Mutating a minibinder against Mini-ribonuclease 3

The target is Mini-ribonuclease 3 from a Bacillota bacterium: MGLLDDENRGVDPSAMAPLVLAYVGDAVFELHVRTLTATEMNGPLKELHRHTVELVRASSQARMAHAIEPILEPDEHDVWRRARNAKSSTHPRSADVLEYRHSTAFEAVLGYLHLCGRTERLQTLLCAALKEANGQDEM

The starting binder is: SEERFYTVVRAASHYPQDLDEAKEILQMLKDLEAEAIAAGNTIFAGIAKAKIAQMEFHIDFLEEEQ

Here is the predicted structure of the unmutated complex.
């Protein structure tokens, strides 16, 4: 995978299916959230889990998606649009359809940047997203 | 089937708050693991197995909160 071979010769993230990009981005975001939760909070695993759930759920990601949309670069916006418009035969019952689509766009952009090896850009978007979620800079 | 796989895995990763929905997603993951094993897809089987463990933890969490 392009993870350790940043200049991946056989894989072009811009050509990957949006749901695959979102699949990768889902793991990227959760790792980031768990890292912050574990390093910034003291408490039993249950409390860390509760905090993680509040940040990674689709409704929270949809708000974060709206926060980063204005600062997306052209290639990131193309990924975003494809992912938001991707057909899906199912989505979770508890998620609003629009929230689900925006969470998919959010995660696809994160997955895209990760697979491209654009670590600094990825961090910029993650910081912006979490700033909105907290309403304050608690990162 | 790949679309369904990614959709269910992401649904699990978003940690459904409704206990019945969480249990439905857990069953979907178990079915996906079985399908992946039958197809010889060890990568998908491994991913599904990890998500099953995570969803079981989350279900325990939800049950304790009730």
């Amino acid at each position: 995978m392009g993870l350790l071979d940043d200049e991946n010769r056989g894989v072009d993230p811009s050509a990957m299916a949006p749901l695959v990009l979102a699949y990768v981005g889902d793991a990227v975001f959760e790792l980031h959230v768990r890292t912050l939760t574990a390093t910034e909070m003291n408490g039993p695993l249950k409390e860390l889990h509760r905090h993680t759930v509040e940040l990674v759920r689709a409704s929270s990601q949809a708000r974060m998606a709206h926060a980063i949309e204005p600062i997306l670069e052209p290639d990131e916006h193309d990924v975003w649009r494809r992912a938001r418009n991707a057909k899906s035969s199912t989505h979770p019952r508890s998620a609003d359809v629009l929230e689900y689509r925006h969470s998919t766009a959010f995660e696809a952009v994160l997955g895209y940047l990760h697979l491209c090896g654009r670590t600094e850009r990825l961090q910029t978007l993650l910081c912006a997203a979490l700033k909105e979620a907290n309403g304050q800079d608690e990162m | 089937s790949e679309e369904r796989f990614y959709t269910v895995v992401r649904a699990a990763s978003h940690y459904p708050q409704d206990l019945d929905e969480a249990k439905e997603i857990l069953q979907m993951l178990k079915d996906l693991e079985a399908e992946a094993i039958a197809a010889g897809n060890t990568i998908f089987a491994g991913i599904a197995k990890a998500k099953i463990a995570q969803m079981e933890f989350h279900i325990d969490f939800l049950e304790e909160e009730q």

All structures and binding outcomes here are computed predictions, not measurements.

What does T7G/Y15D/F61L do to the starting binder? The variant is predicted to bind far worse, so the start remains the template, the best design so far. Binder Y15 packs against target H49, V53 and V56 and hydrogen-bonds to E30 and R34. Aspartate keeps only the V53 contact and puts a negative charge beside E30, a likely penalty. G7 and L61 also loosen their hold on target T90 and R50, respectively.

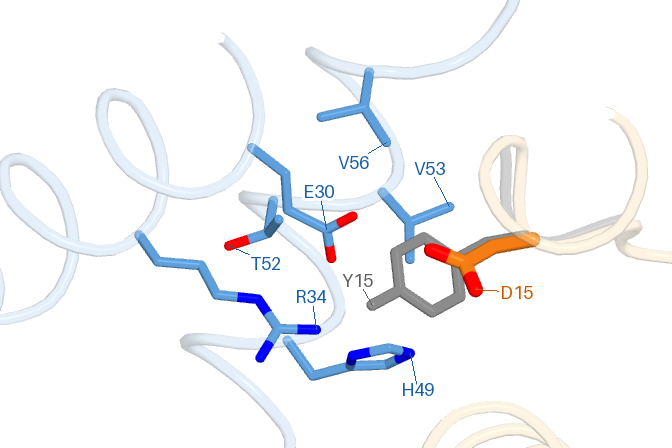
Y15D near target E30, H49 and V53, with the old side chain gray, the new one orange and target residues blue. Dashes in these pictures mark polar contacts in a single prediction; the text counts only contacts that most of the models share.

How does Y6F/E24A fare? Predicted binding is about the same, and the template stays. Binder F6 covers target V20 and Y23 as tyrosine does, while A24 gives up a salt bridge to target R93. Neither the hydroxyl nor that bridge appears essential.

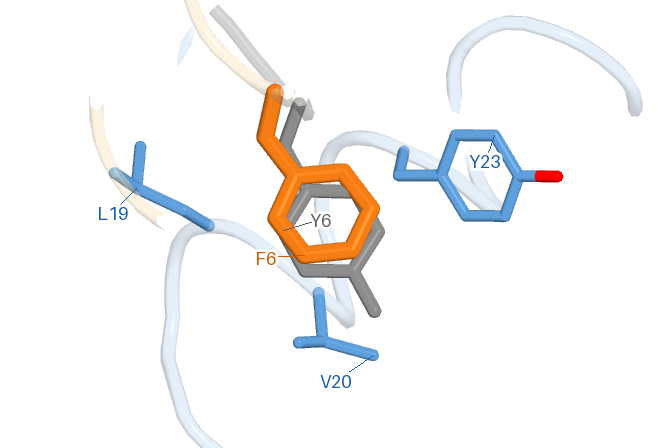
Y6F beside target L19, V20 and Y23.

What comes of E21T/I47L/F57M? It is predicted to destabilize the complex. Binder T21 still hydrogen-bonds to target S94 but no longer reaches R93, L47 only grazes target Y23, and M57 keeps target H49 but loses L45. Any of these thinned contacts could be responsible.

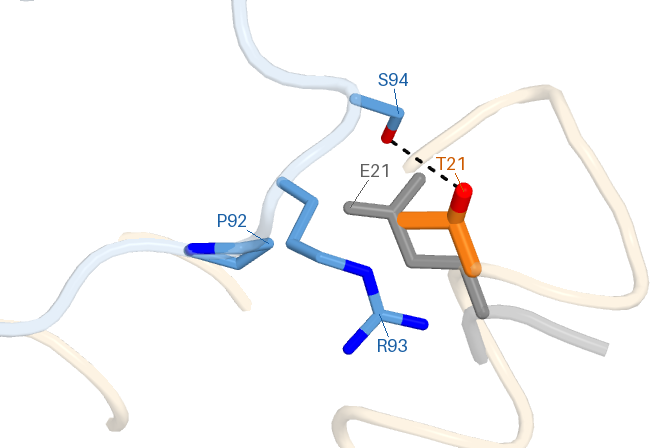
E21T by target P92, R93 and S94.

And H14Q/Q17W? This pair is predicted to bind worse. Binder H14, in the first helix, hydrogen-bonds to target Q61 and E107, whereas glutamine trades E107 for S103. W17, in the following loop, adds packing on target V53 and R57, yet the pair still falls short, perhaps because the E107 bond matters more.

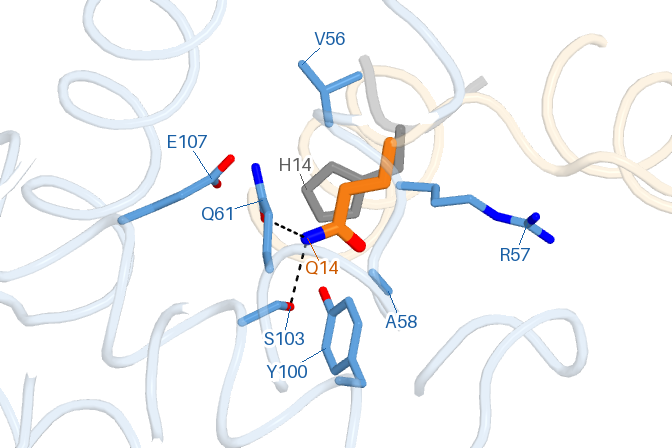
H14Q among target Q61, S103 and E107.

What happens with Y15N/F57L? The variant is predicted to bind far worse, and the model cannot place it reliably on the target. New contacts therefore cannot be read, but both lost rings lie against target H49 in the template, which suggests that this patch helps anchor the binder.

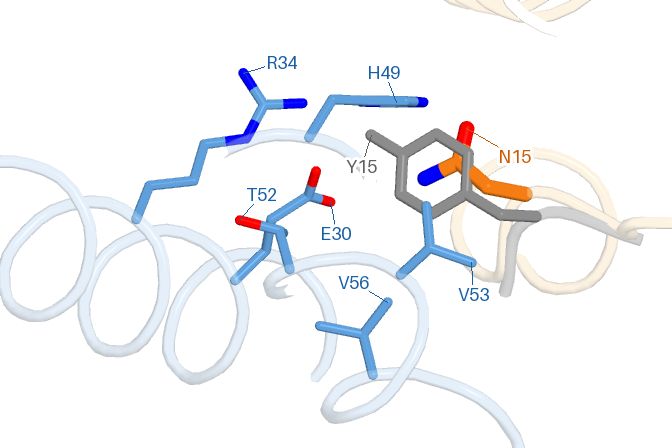
Y15N with target E30, H49, V53 and V56.

How does T7N/A11M/E21D compare? It is predicted to bind better and becomes the template. Binder A11 touches only target P92, while the longer, flexible methionine spreads across T90, H91, P92 and Y100. N7 makes only light contacts, and D21 keeps its hydrogen bonds to target S94. The added nonpolar packing is a plausible cause, though no variant isolates it.

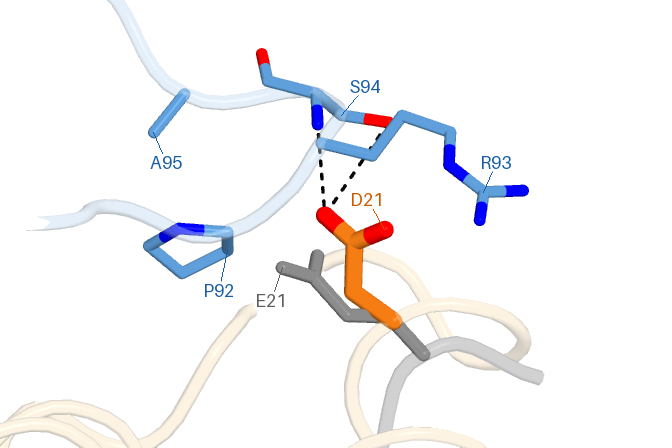
E21D next to target P92, R93 and S94.

What is the effect of R10K/F61H? These mutations are predicted to destabilize the complex. Binder K10 preserves the salt bridge to target E107 but loses arginine's packing on A22 and Y23 and its hydrogen bond to T104. H61 loses contact with target K46. Charge alone may not replace arginine's broad, flat tip.

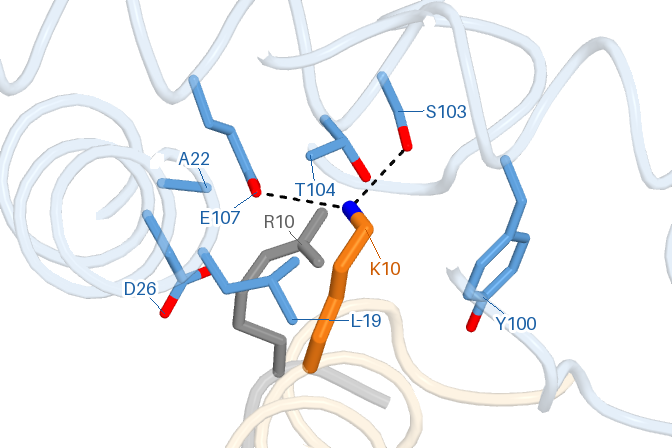
R10K amid target A22, T104 and E107.

Does D21E/E64D make a difference? Predicted binding hardly moves, and the template is kept. Restored binder E21 still hydrogen-bonds to target S94, while the shorter D64 loses the salt bridge to target K46. Unless the effects cancel, either acid serves at 21 and that bridge counts for little.

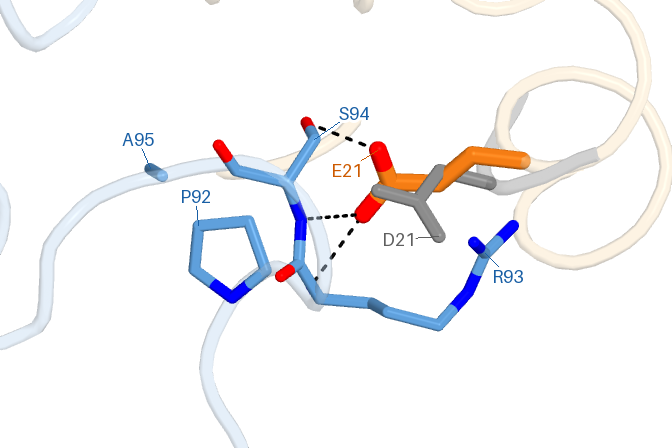
D21E alongside target R93 and S94.

Where does E2N/Q54D lead? It is predicted to stabilize the complex, and both mutations carry forward. Binder position 2 has no lasting target contact either way, and position 54 only brushes target R34. Elsewhere, binder F5 gains packing on target Y23 and binder R10 on target D26, but the mutated residues' own contacts do not explain the gain.

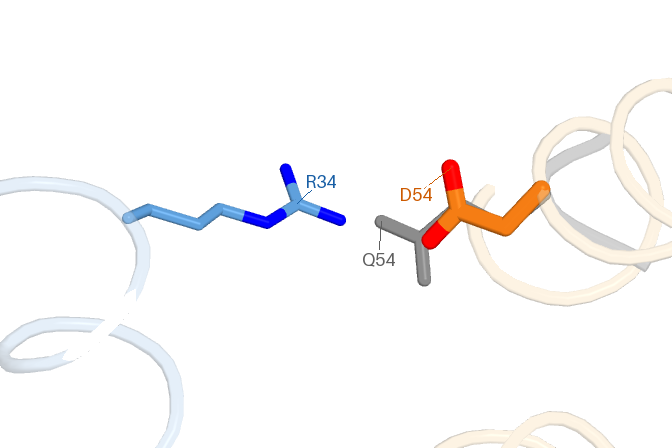
Q54D near target R34.

What about I47E/F61W, both in the third helix? The variant is predicted to bind better and takes over as the template. Binder I47 barely meets target Y23, whereas glutamate packs against it and forms a hydrogen bond. W61 keeps phenylalanine's packing on target K46, H49 and R50 and adds a hydrogen bond to the K46 backbone, which its ring NH makes possible. Either may help, and the gain comes although binder Y15 loses its hydrogen bonds.

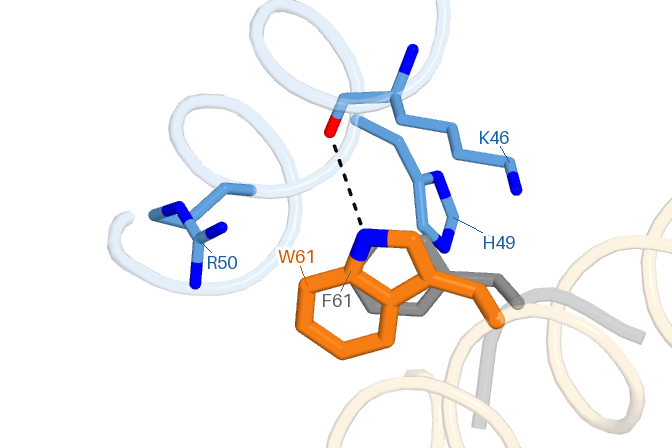
F61W against target K46, H49 and R50.

How does E3Y/H58F turn out? Binding is predicted to be worse. Binder Y3 adds contacts with target A17 and S88, but F58 cannot make histidine's hydrogen bond to target H49 and packs on V53 instead. Binder F57 and W61 each lose a contact too, so the third helix may sit less well.

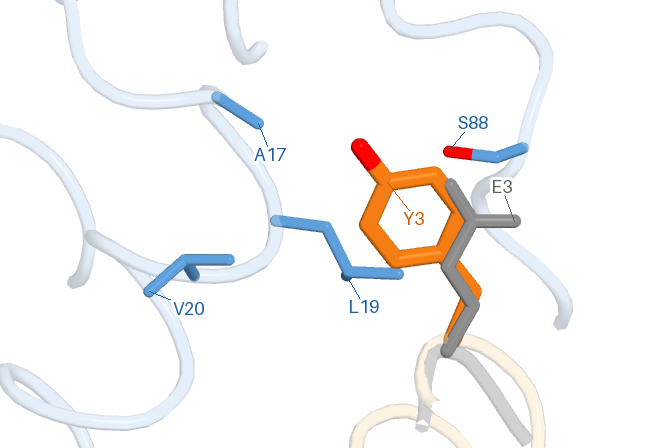
E3Y beside target A17, L19 and S88.

What does Y6F/Y15N/F57K bring? The combination is predicted to destabilize the complex. Binder F6 packs as tyrosine does. N15 retains only V53 of the target patch formed by H49, T52, V53 and V56, and K57 leaves target L45 and H49. Since Y6F was tolerated earlier, the two lost rings are the likelier cause.

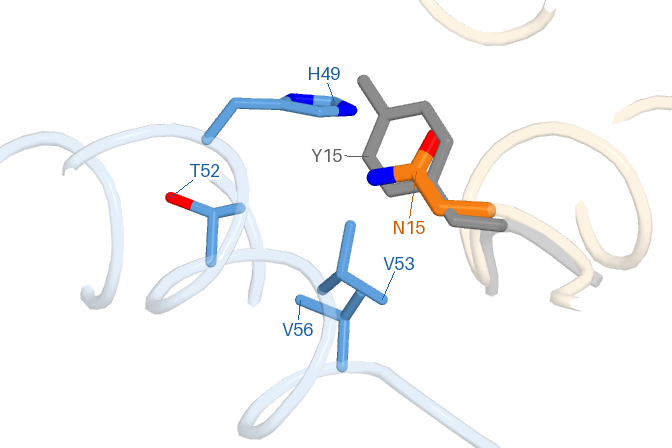
Y15N facing target H49, T52, V53 and V56.

And E47L/E65S? This variant is predicted to bind worse. Binder L47 cannot hydrogen-bond to target Y23 and scarcely touches it, while S65 gives up the salt bridge to target R50. Their separate costs are unknown.

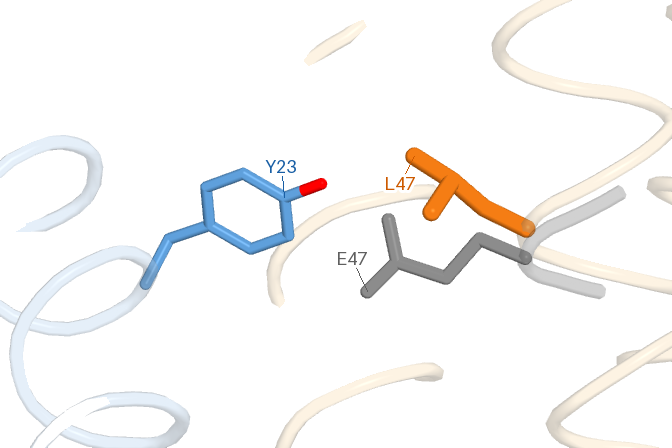
E47L next to target Y23.

What follows from D18K/D21S/E47G? It is predicted to destabilize the complex greatly. Binder K18 leaves target S94, S21 loses aspartate's hydrogen bonds to that same residue, and G47 has no side chain to offer target Y23. Weakening two separate sites at once may account for the size of the drop.

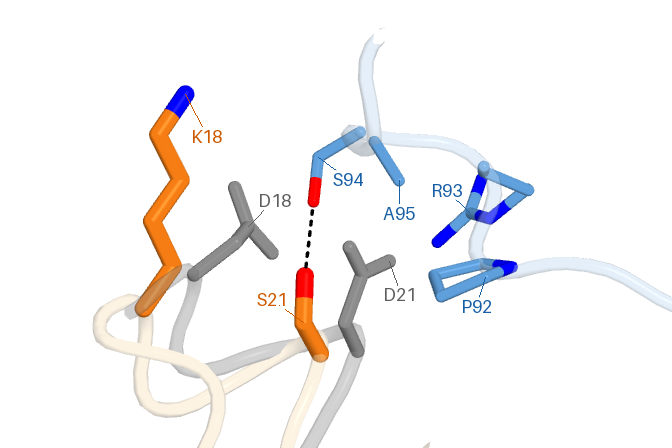
D21S and D18K by target P92, R93 and S94.

How does F5L/H14Q/E47F do? It is predicted to bind far worse. Target Y23 loses the packing of binder F5 and the hydrogen bond from binder E47, and the new F47 hardly touches it. Binder Q14 again bonds to target Q61 and S103, giving up histidine's links to Y100 and E107. Both sites probably contribute.

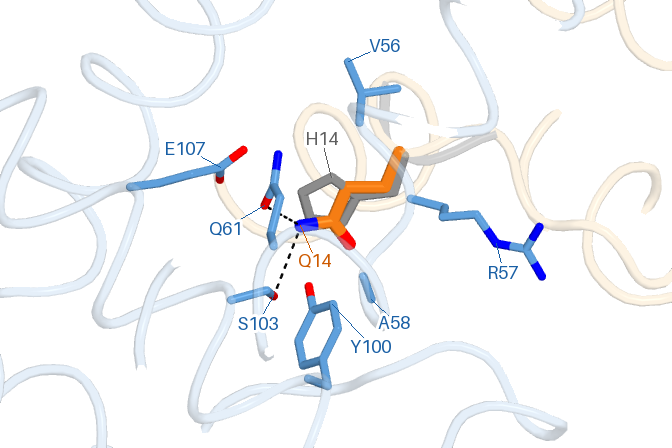
H14Q with target Q61, Y100, S103 and E107.

What does S13T/Q17W change? The pair is predicted to bind worse. Binder T13 keeps serine's hydrogen bond to target D26 and adds packing, as W17 does on target V53 and R57. Binder H14 loses its bond to target Y100, but the contacts give no clear explanation. Both variants containing W17 fall short despite its extra packing.

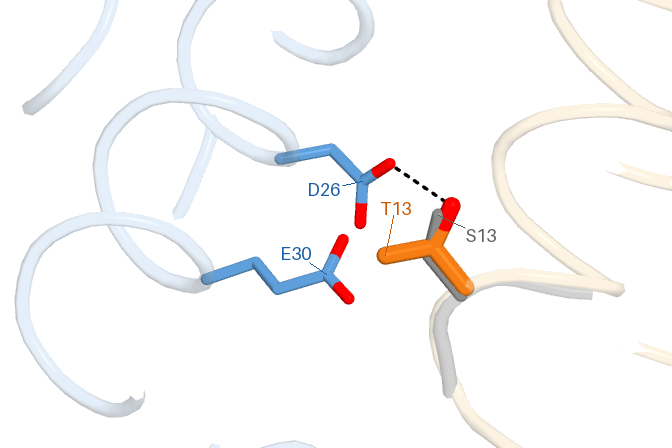
S13T beside target D26 and E30.

The best design overall carries E2N/T7N/A11M/E21D/I47E/Q54D/F61W and is predicted to bind far better than the start, with a confidently modelled interface. Its sequence is: SNERFYNVVRMASHYPQDLDDAKEILQMLKDLEAEAIAAGNTIFAGEAKAKIADMEFHIDWLEEEQ

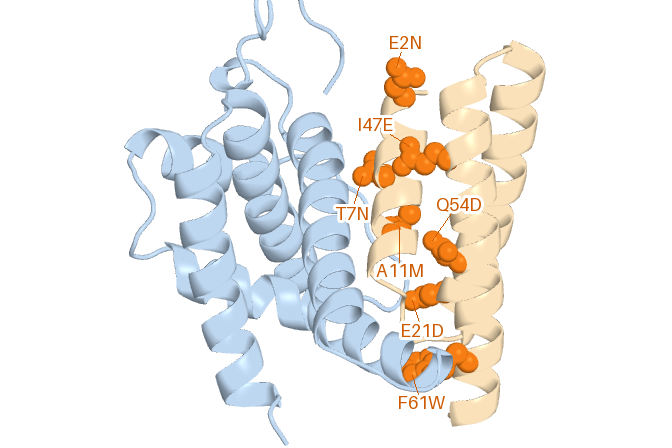
The final complex, with the target pale blue, the binder pale orange and side chains that differ from the start as orange spheres.

So what does this target want from a binder? Because the mutations come in groups, each preference is an inference. The predictions favor aromatic rings at binder positions 15, 57 and 61 around target H49, with tryptophan at 61 also bonding to the K46 backbone and histidine at 58 bonding to H49. Around target Y23, they favor rings at binder 5 and 6 and a hydrogen-bonding glutamate at 47. They also favor binder R10 and H14 meeting target E107, methionine at 11 against target H91 and P92, and an acid at 21 bonding to target S94.

The salt bridges from binder 24 and 64 look dispensable. The predictions argue against small polar residues at binder 15, especially an acid near target E30, against replacing F57, R10 or H14, against nonpolar residues or glycine in place of E47, and against adding bulk at 17 simply to make more contact.